User: A methionine lies exposed among the strands of a site on the beta-lactamase-inhibitor-like PepSY-like domain-containing protein from Bacteroidota. What does a nanobody need to bind there?

Target: MFTLLSAAVFANSPSAVNEKVLKAFKETFTAAEQVKWNEGDNSYSVRFIQDDIRYIVYYDKDGVITSSMRFYEPAKLPMNILKAISQRYADKTAFGVTEITAGDEVAYFVRMQDAKYYYTIKFNAFAEGFRYEKLKKQQ

Starting nanobody: QVQLVESGGGLVQAGGSLRLSCAASGFTISIISMYWYRQAPGKEREWVAAIDGFDDSTEYADSVKGRFTISRDNAKNTVYLQMNSLKPEDTAVYYCYVRVFGLYWGQGTQVTVSA

A model of the two together, with the target as the first chain:
């Protein structure tokens, strides 16, 4: 009987993560579920789910958030972006959001569709948007 | 800086198999959703397969279900597409795709399936 070789999982346990980073995480994300850590060069990343939002957060070794990604349904978009969608993209249906924050900048990649195509529209914090991608649906 | 490099394409007869690789750099794939797309001559780029970054669940386009398998090797920071029972209609350039600090595509690898 051959022993199955399990793939090595590089998930860090909470006890292996820098104390400053773990404290910062627990103080900010008090209801996080399905937490998985990954250690990089002088940085840590963590993925988790909180309040139906999927997160990936990047910390430096001192517990400061350097960037983040949030994945959620369009209903959770800022009101100015929702208004812009209803005014400029009324002929499409939004179904997914990737929000990226790095430093003081934020970008919202909103996935939309019509009968023939999937679209990605990139919005900034001021709801200025442009078409980023257009991909034909599989029939 | 994020980079995706596909390899493993080539010429294969119908019924054959190929394994594509997507080597990622500039980020760690272990917690990121990864995607395969393809583009046949004269057609738009279409989705093929995905592996979820949170639970490793996989999804496939109907045209490839049961024949293709997406997987990852986190130690090598590489995503694979195992393609079995290949058909001439699978002929396309295959692309790796990720959404991480932007939207990134690889350069693509050609797969040609002869009758």

Model: The structures and effects discussed here come from a predictive model, so real binding may differ. Numbering runs sequentially along each chain, without an antibody scheme. That methionine, target Met69, meets CDR3. CDR1 lies by target Asn38, CDR2 by Arg54, and the framework by Leu135.

User: What does T28Q/S30A/V100W do? In CDR1, Thr28 rests against target Asn38 and Ser30 hydrogen-bonds to it, while CDR3's Val100 contacts target Met69.

Model: It is predicted to strengthen binding and becomes the reference, on which variants are built and judged. Trp100 keeps the Met69 contact and hydrogen-bonds to target Tyr58. Ala30 touches Asn38 without the hydrogen bond, and Gln28 only grazes the target. Binder Ile31 and Phe101 also gain contacts. The larger indole plausibly covers this surface better, though no mutation is isolated.

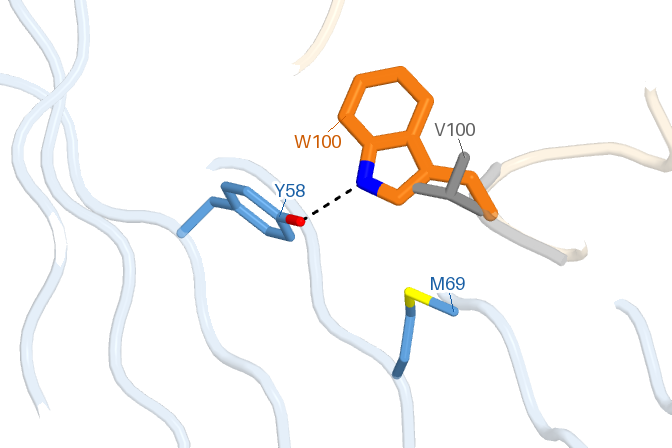
V100W beside target Tyr58 and Met69, with the old side chain gray, the new one orange and target residues blue. In every panel, a dashed line is a polar contact in that particular model; a bond that most other predictions lack is treated as absent in the text.

User: And W100S/F101R? Binder Trp100 contacts target Tyr58 and Met69, as does its neighbour Phe101, which also reaches Ser67, Ser68 and Ile100.

Model: Predicted affinity is much lower, with no reliable placement of the nanobody. Trading both rings for polar side chains probably leaves a largely nonpolar patch poorly covered.

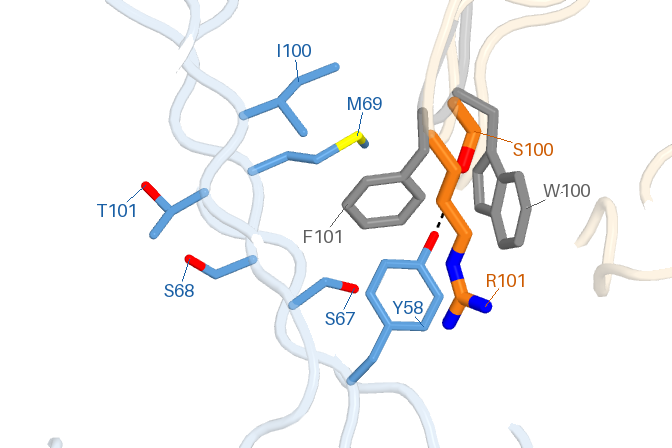
W100S/F101R with target Tyr58, Ser67, Met69 and Ile100.

User: What about Q28T/R99E? Binder Gln28 skims target Asn38 and Gly40, and CDR3's Arg99 sits near another positive charge, target Arg111.

Model: The pair is predicted to weaken binding. Glu99 forms a salt bridge with Arg111 and a hydrogen bond to target Thr98, but binder Tyr97 loses its hydrogen bond to target Glu133, and contacts with target Lys36 and Ile49 disappear. These changes do not clearly explain the result.

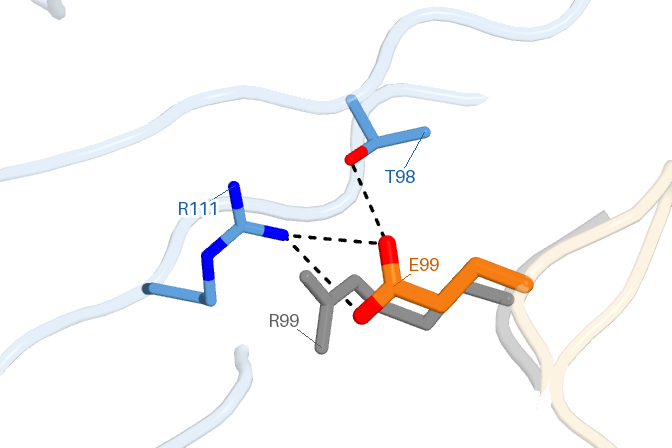
R99E with target Thr98 and Arg111.

User: How does Q28T/R99Q/F101R fare? It replaces binder Gln28 near target Asn38, Arg99 near Arg111, and Phe101 on the Met69 patch.

Model: It is predicted to destabilize the complex severely, and its contacts are uncertain. Glutamine should relieve the charge repulsion, so suspicion falls on putting a charged arginine in place of Phe101.

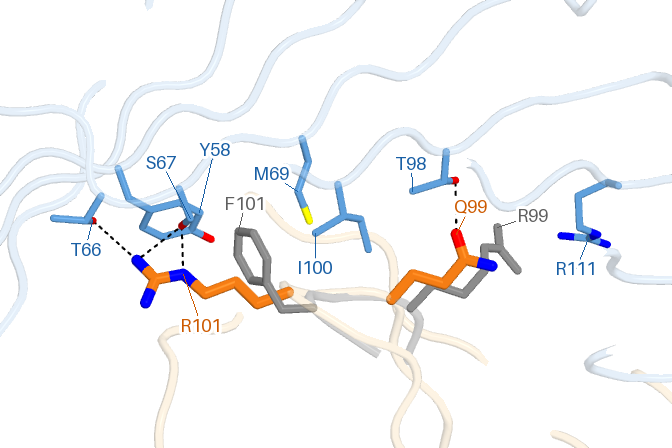
R99Q/F101R with target Tyr58, Met69, Thr98 and Arg111.

User: Consider F54H/F101Y/G102R. CDR2's Phe54 lies against target Arg47, Phe48, Ile49 and Arg54, with a backbone hydrogen bond to Arg47. Binder Phe101 covers the Met69 patch, and Gly102 brushes target Ile100.

Model: This is predicted to be highly damaging, leaving no dependable binding mode. The added hydroxyl or bulky arginine may crowd CDR3, while histidine offers CDR2 less nonpolar surface.

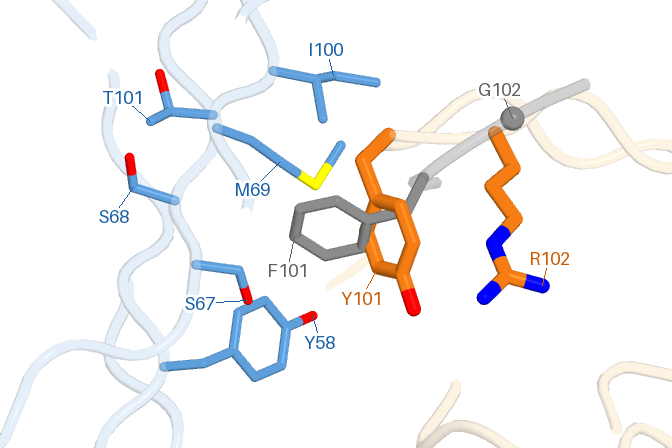
F101Y/G102R overlaid on the reference pose, with target Tyr58, Met69 and Ile100.

User: What happens with R99E/F101V, changing the binder's arginine near target Arg111 and its phenylalanine on Tyr58 and Met69?

Model: Binding is predicted to weaken greatly. The arrangement is unresolved, but valine, although hydrophobic, may be too short to span what the ring covers.

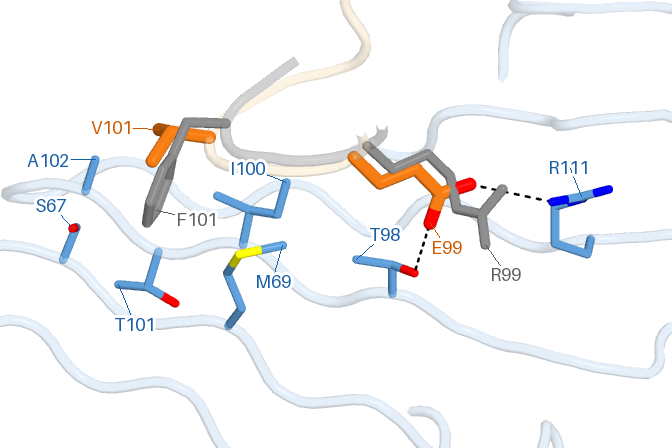
R99E/F101V with target Ser67, Met69, Thr98 and Arg111.

User: And I32T/F101H? CDR1's Ile32 lightly touches target Ile56 and Tyr58, and binder Phe101 also meets Tyr58.

Model: Predicted affinity is far lower, without a trustworthy structure. Both mutations add polarity around Tyr58, which may suit it poorly even though histidine keeps a ring.

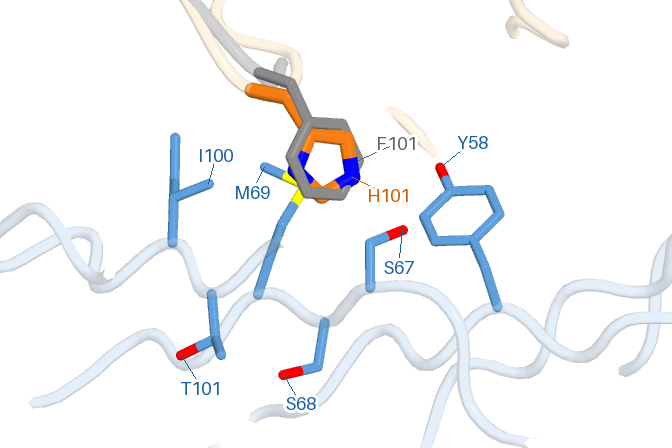
F101H overlaid on the reference pose, with target Tyr58, Ser67 and Met69.

User: What of F54Q/F101Y/L103N? Binder Phe54 sits by target Arg47, Phe101 by Met69, and CDR3's Leu103 against Phe109, Tyr132 and Glu133.

Model: The variant is predicted to destabilize the complex greatly, and the nanobody cannot be placed with confidence. Three hydrophobic contacts become more polar together, so any could be responsible.

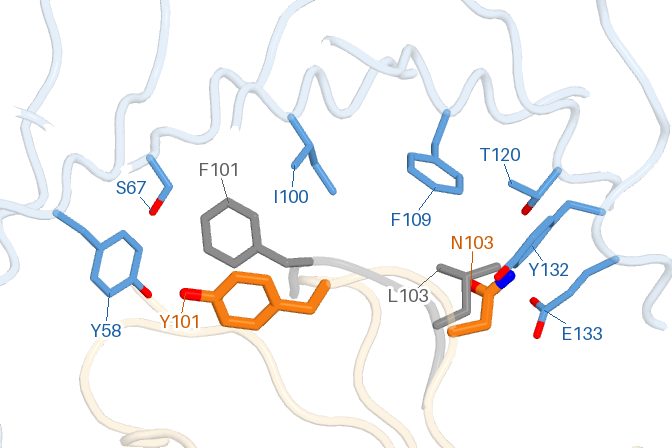
F101Y/L103N overlaid on the reference pose, with target Tyr58, Phe109 and Tyr132.

User: How about I32L/F54Y? Binder Ile32 just reaches target Ile56 and Tyr58, while Phe54 leans on Arg47 and Arg54.

Model: Predicted affinity is lower, and the new contacts are unclear. Both changes are conservative, so exact shape or the added hydroxyl may matter.

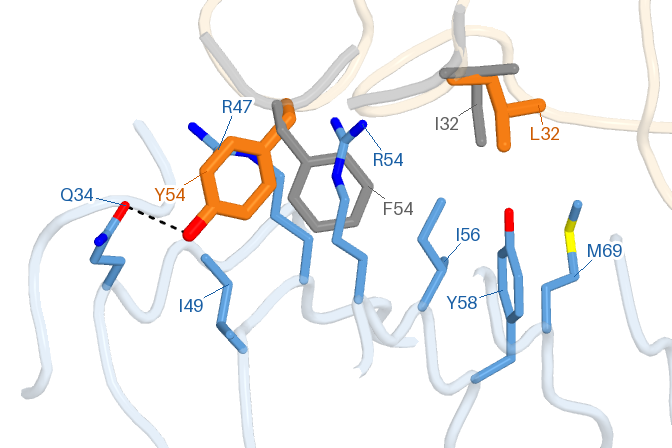
I32L/F54Y with target Arg47, Arg54, Ile56 and Tyr58.

User: What follows from D52E/L103H? CDR2's Asp52 forms a salt bridge with target Arg54, and binder Leu103 contacts target Phe109 and Tyr132.

Model: Together they are predicted to be very damaging, with no settled pose. Glutamate keeps the charge but may overreach, and histidine may fit the aromatic patch less well than leucine.

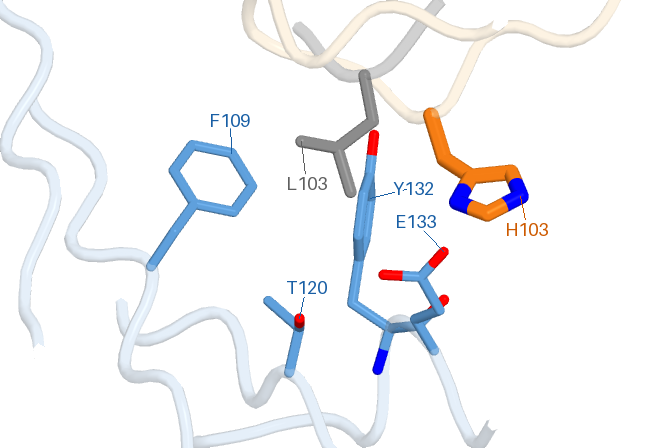
L103H with target Phe109, Thr120, Tyr132 and Glu133.

User: And F54D/Y97F? Binder Phe54 contacts target Arg47 and Arg54, and CDR3's Tyr97 hydrogen-bonds to target Glu133.

Model: This is predicted to weaken binding sharply, and the geometry is uncertain. Phe97 lacks the hydroxyl for that bond, and aspartate's attraction to the arginines may not replace a ring lying against them.

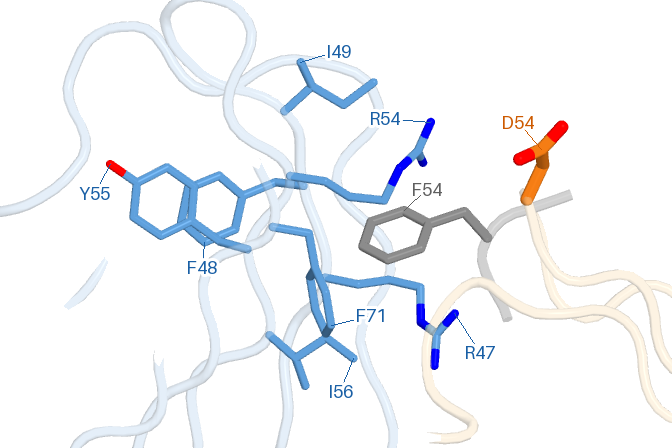
F54D with target Arg47, Arg54, Ile56 and Phe71.

User: What does I31V/F54I/R99S do? CDR1's Ile31 touches target Lys36, Ser45 and Arg47. Binder Phe54 also meets Arg47, and Arg99 is near target Arg111.

Model: Predicted affinity is much lower, and no convincing pose emerges. Smaller side chains at binder positions 31 and 54 may loosen the packing around Arg47, though serine's part is unknown.

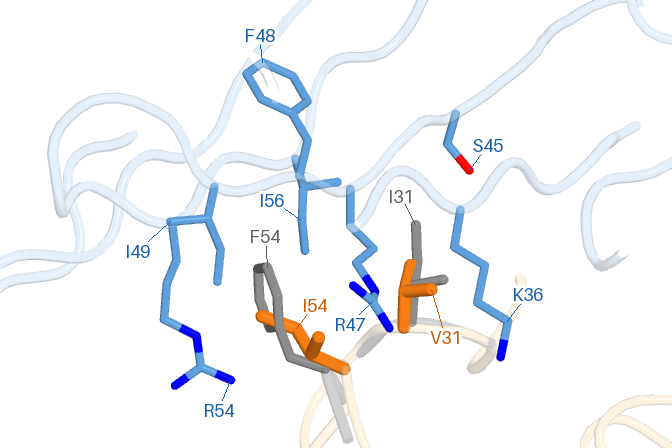
I31V/F54I overlaid on the reference pose, with target Lys36, Arg47 and Arg54.

User: Take R99Q/W100R/L103G, all in CDR3. Arg99 neighbours target Arg111, Trp100 bonds to Tyr58, and Leu103 rests on Phe109 and Tyr132.

Model: It is predicted to be severely damaging, with contacts too uncertain to describe. Losing the indole and the leucine side chain probably strips packing from two separate patches.

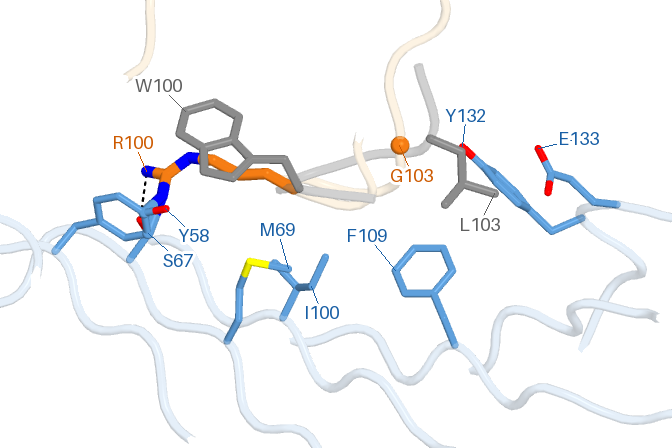
W100R/L103G with target Tyr58, Met69, Phe109 and Tyr132.

User: What about I31F/R99E? Binder Ile31 lies on target Lys36, Ser45 and Arg47, and Arg99 is close to target Arg111.

Model: It is predicted to strengthen binding greatly and becomes the new reference. Phe31 spreads over target Lys36, Trp37, Asn38, Val46, Arg47 and Ile56. Glu99 hydrogen-bonds to target Thr98, while binder Tyr97 loses contact with Glu133. Because R99E is predicted to weaken binding when paired with Q28T, the ring's wider reach across the strands is the likelier cause, although neither mutation appears alone.

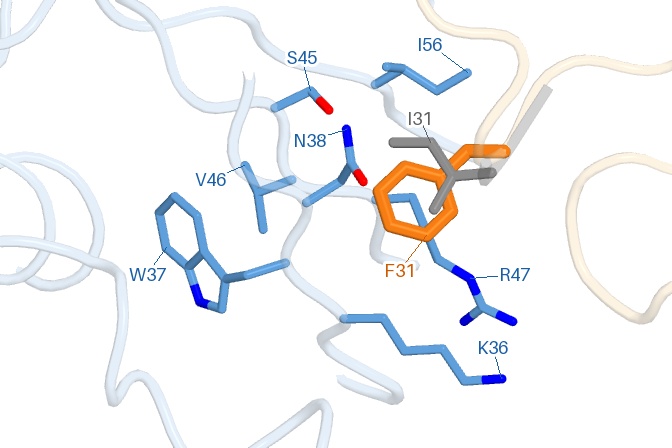
I31F with target Lys36, Trp37, Asn38, Arg47 and Ile56.

User: And F31Y/F101L? Binder Phe31 covers the patch around target Trp37, and Phe101 spans target Tyr58, Ser67, Ser68, Met69, Ile100 and Ala102.

Model: Predicted affinity is far lower than for the new reference. Tyr31 hydrogen-bonds to target Asn12 and the Trp37 backbone but no longer packs against Val46 or Ile56. Leu101 gives up Tyr58, Ser68 and Ala102, and binder Leu103 loses target Thr120 and Glu133. The new hydrogen bonds apparently cannot repay the lost packing.

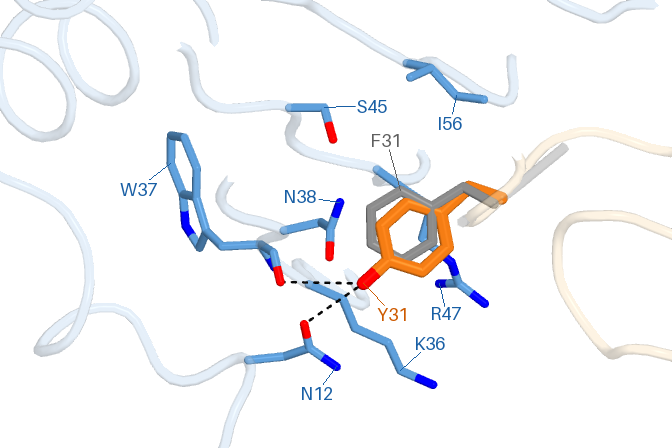
F31Y with target Asn12, Lys36, Trp37 and Arg47.

User: Which design is best overall?

Model: The one carrying T28Q/S30A/I31F/R99E/V100W. Its predicted affinity is far higher than the starting nanobody's, and its interface is modelled with moderate confidence.

Final nanobody: QVQLVESGGGLVQAGGSLRLSCAASGFQIAFISMYWYRQAPGKEREWVAAIDGFDDSTEYADSVKGRFTISRDNAKNTVYLQMNSLKPEDTAVYYCYVEWFGLYWGQGTQVTVSA

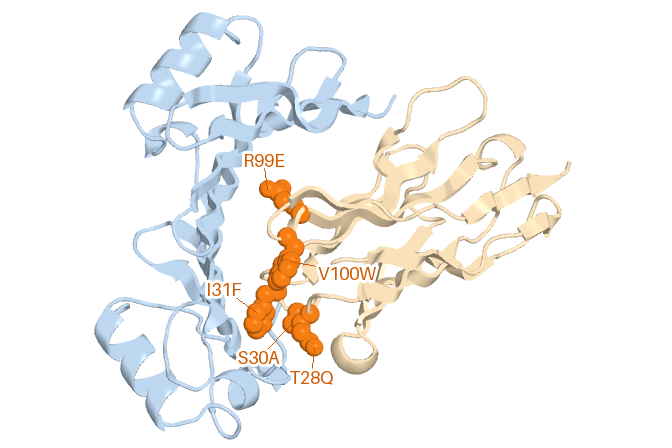
The whole final complex, with the target pale blue, the binder pale orange and side chains that differ from the start as orange spheres.

User: So what does this target want from a binder?

Model: The predictions favor broad aromatic side chains laid across its strands: binder Phe31 by target Trp37 and Ile56, Phe54 against Arg47 and Arg54, and Trp100 and Phe101 over Tyr58 and Met69. Binder Leu103 adds nonpolar contact with target Phe109 and Tyr132. Polar pairings accompany this packing, linking binder Asp52 to target Arg54, Glu99 to Thr98, and framework Trp105 to Glu133.

They disfavor shrinking those hydrophobic residues or making them more polar. Every variant replacing binder Phe54, Phe101 or Leu103 has lower predicted affinity, though always with other mutations present. A new salt bridge or hydrogen bond does not ensure a predicted gain, particularly when packing is lost along with it.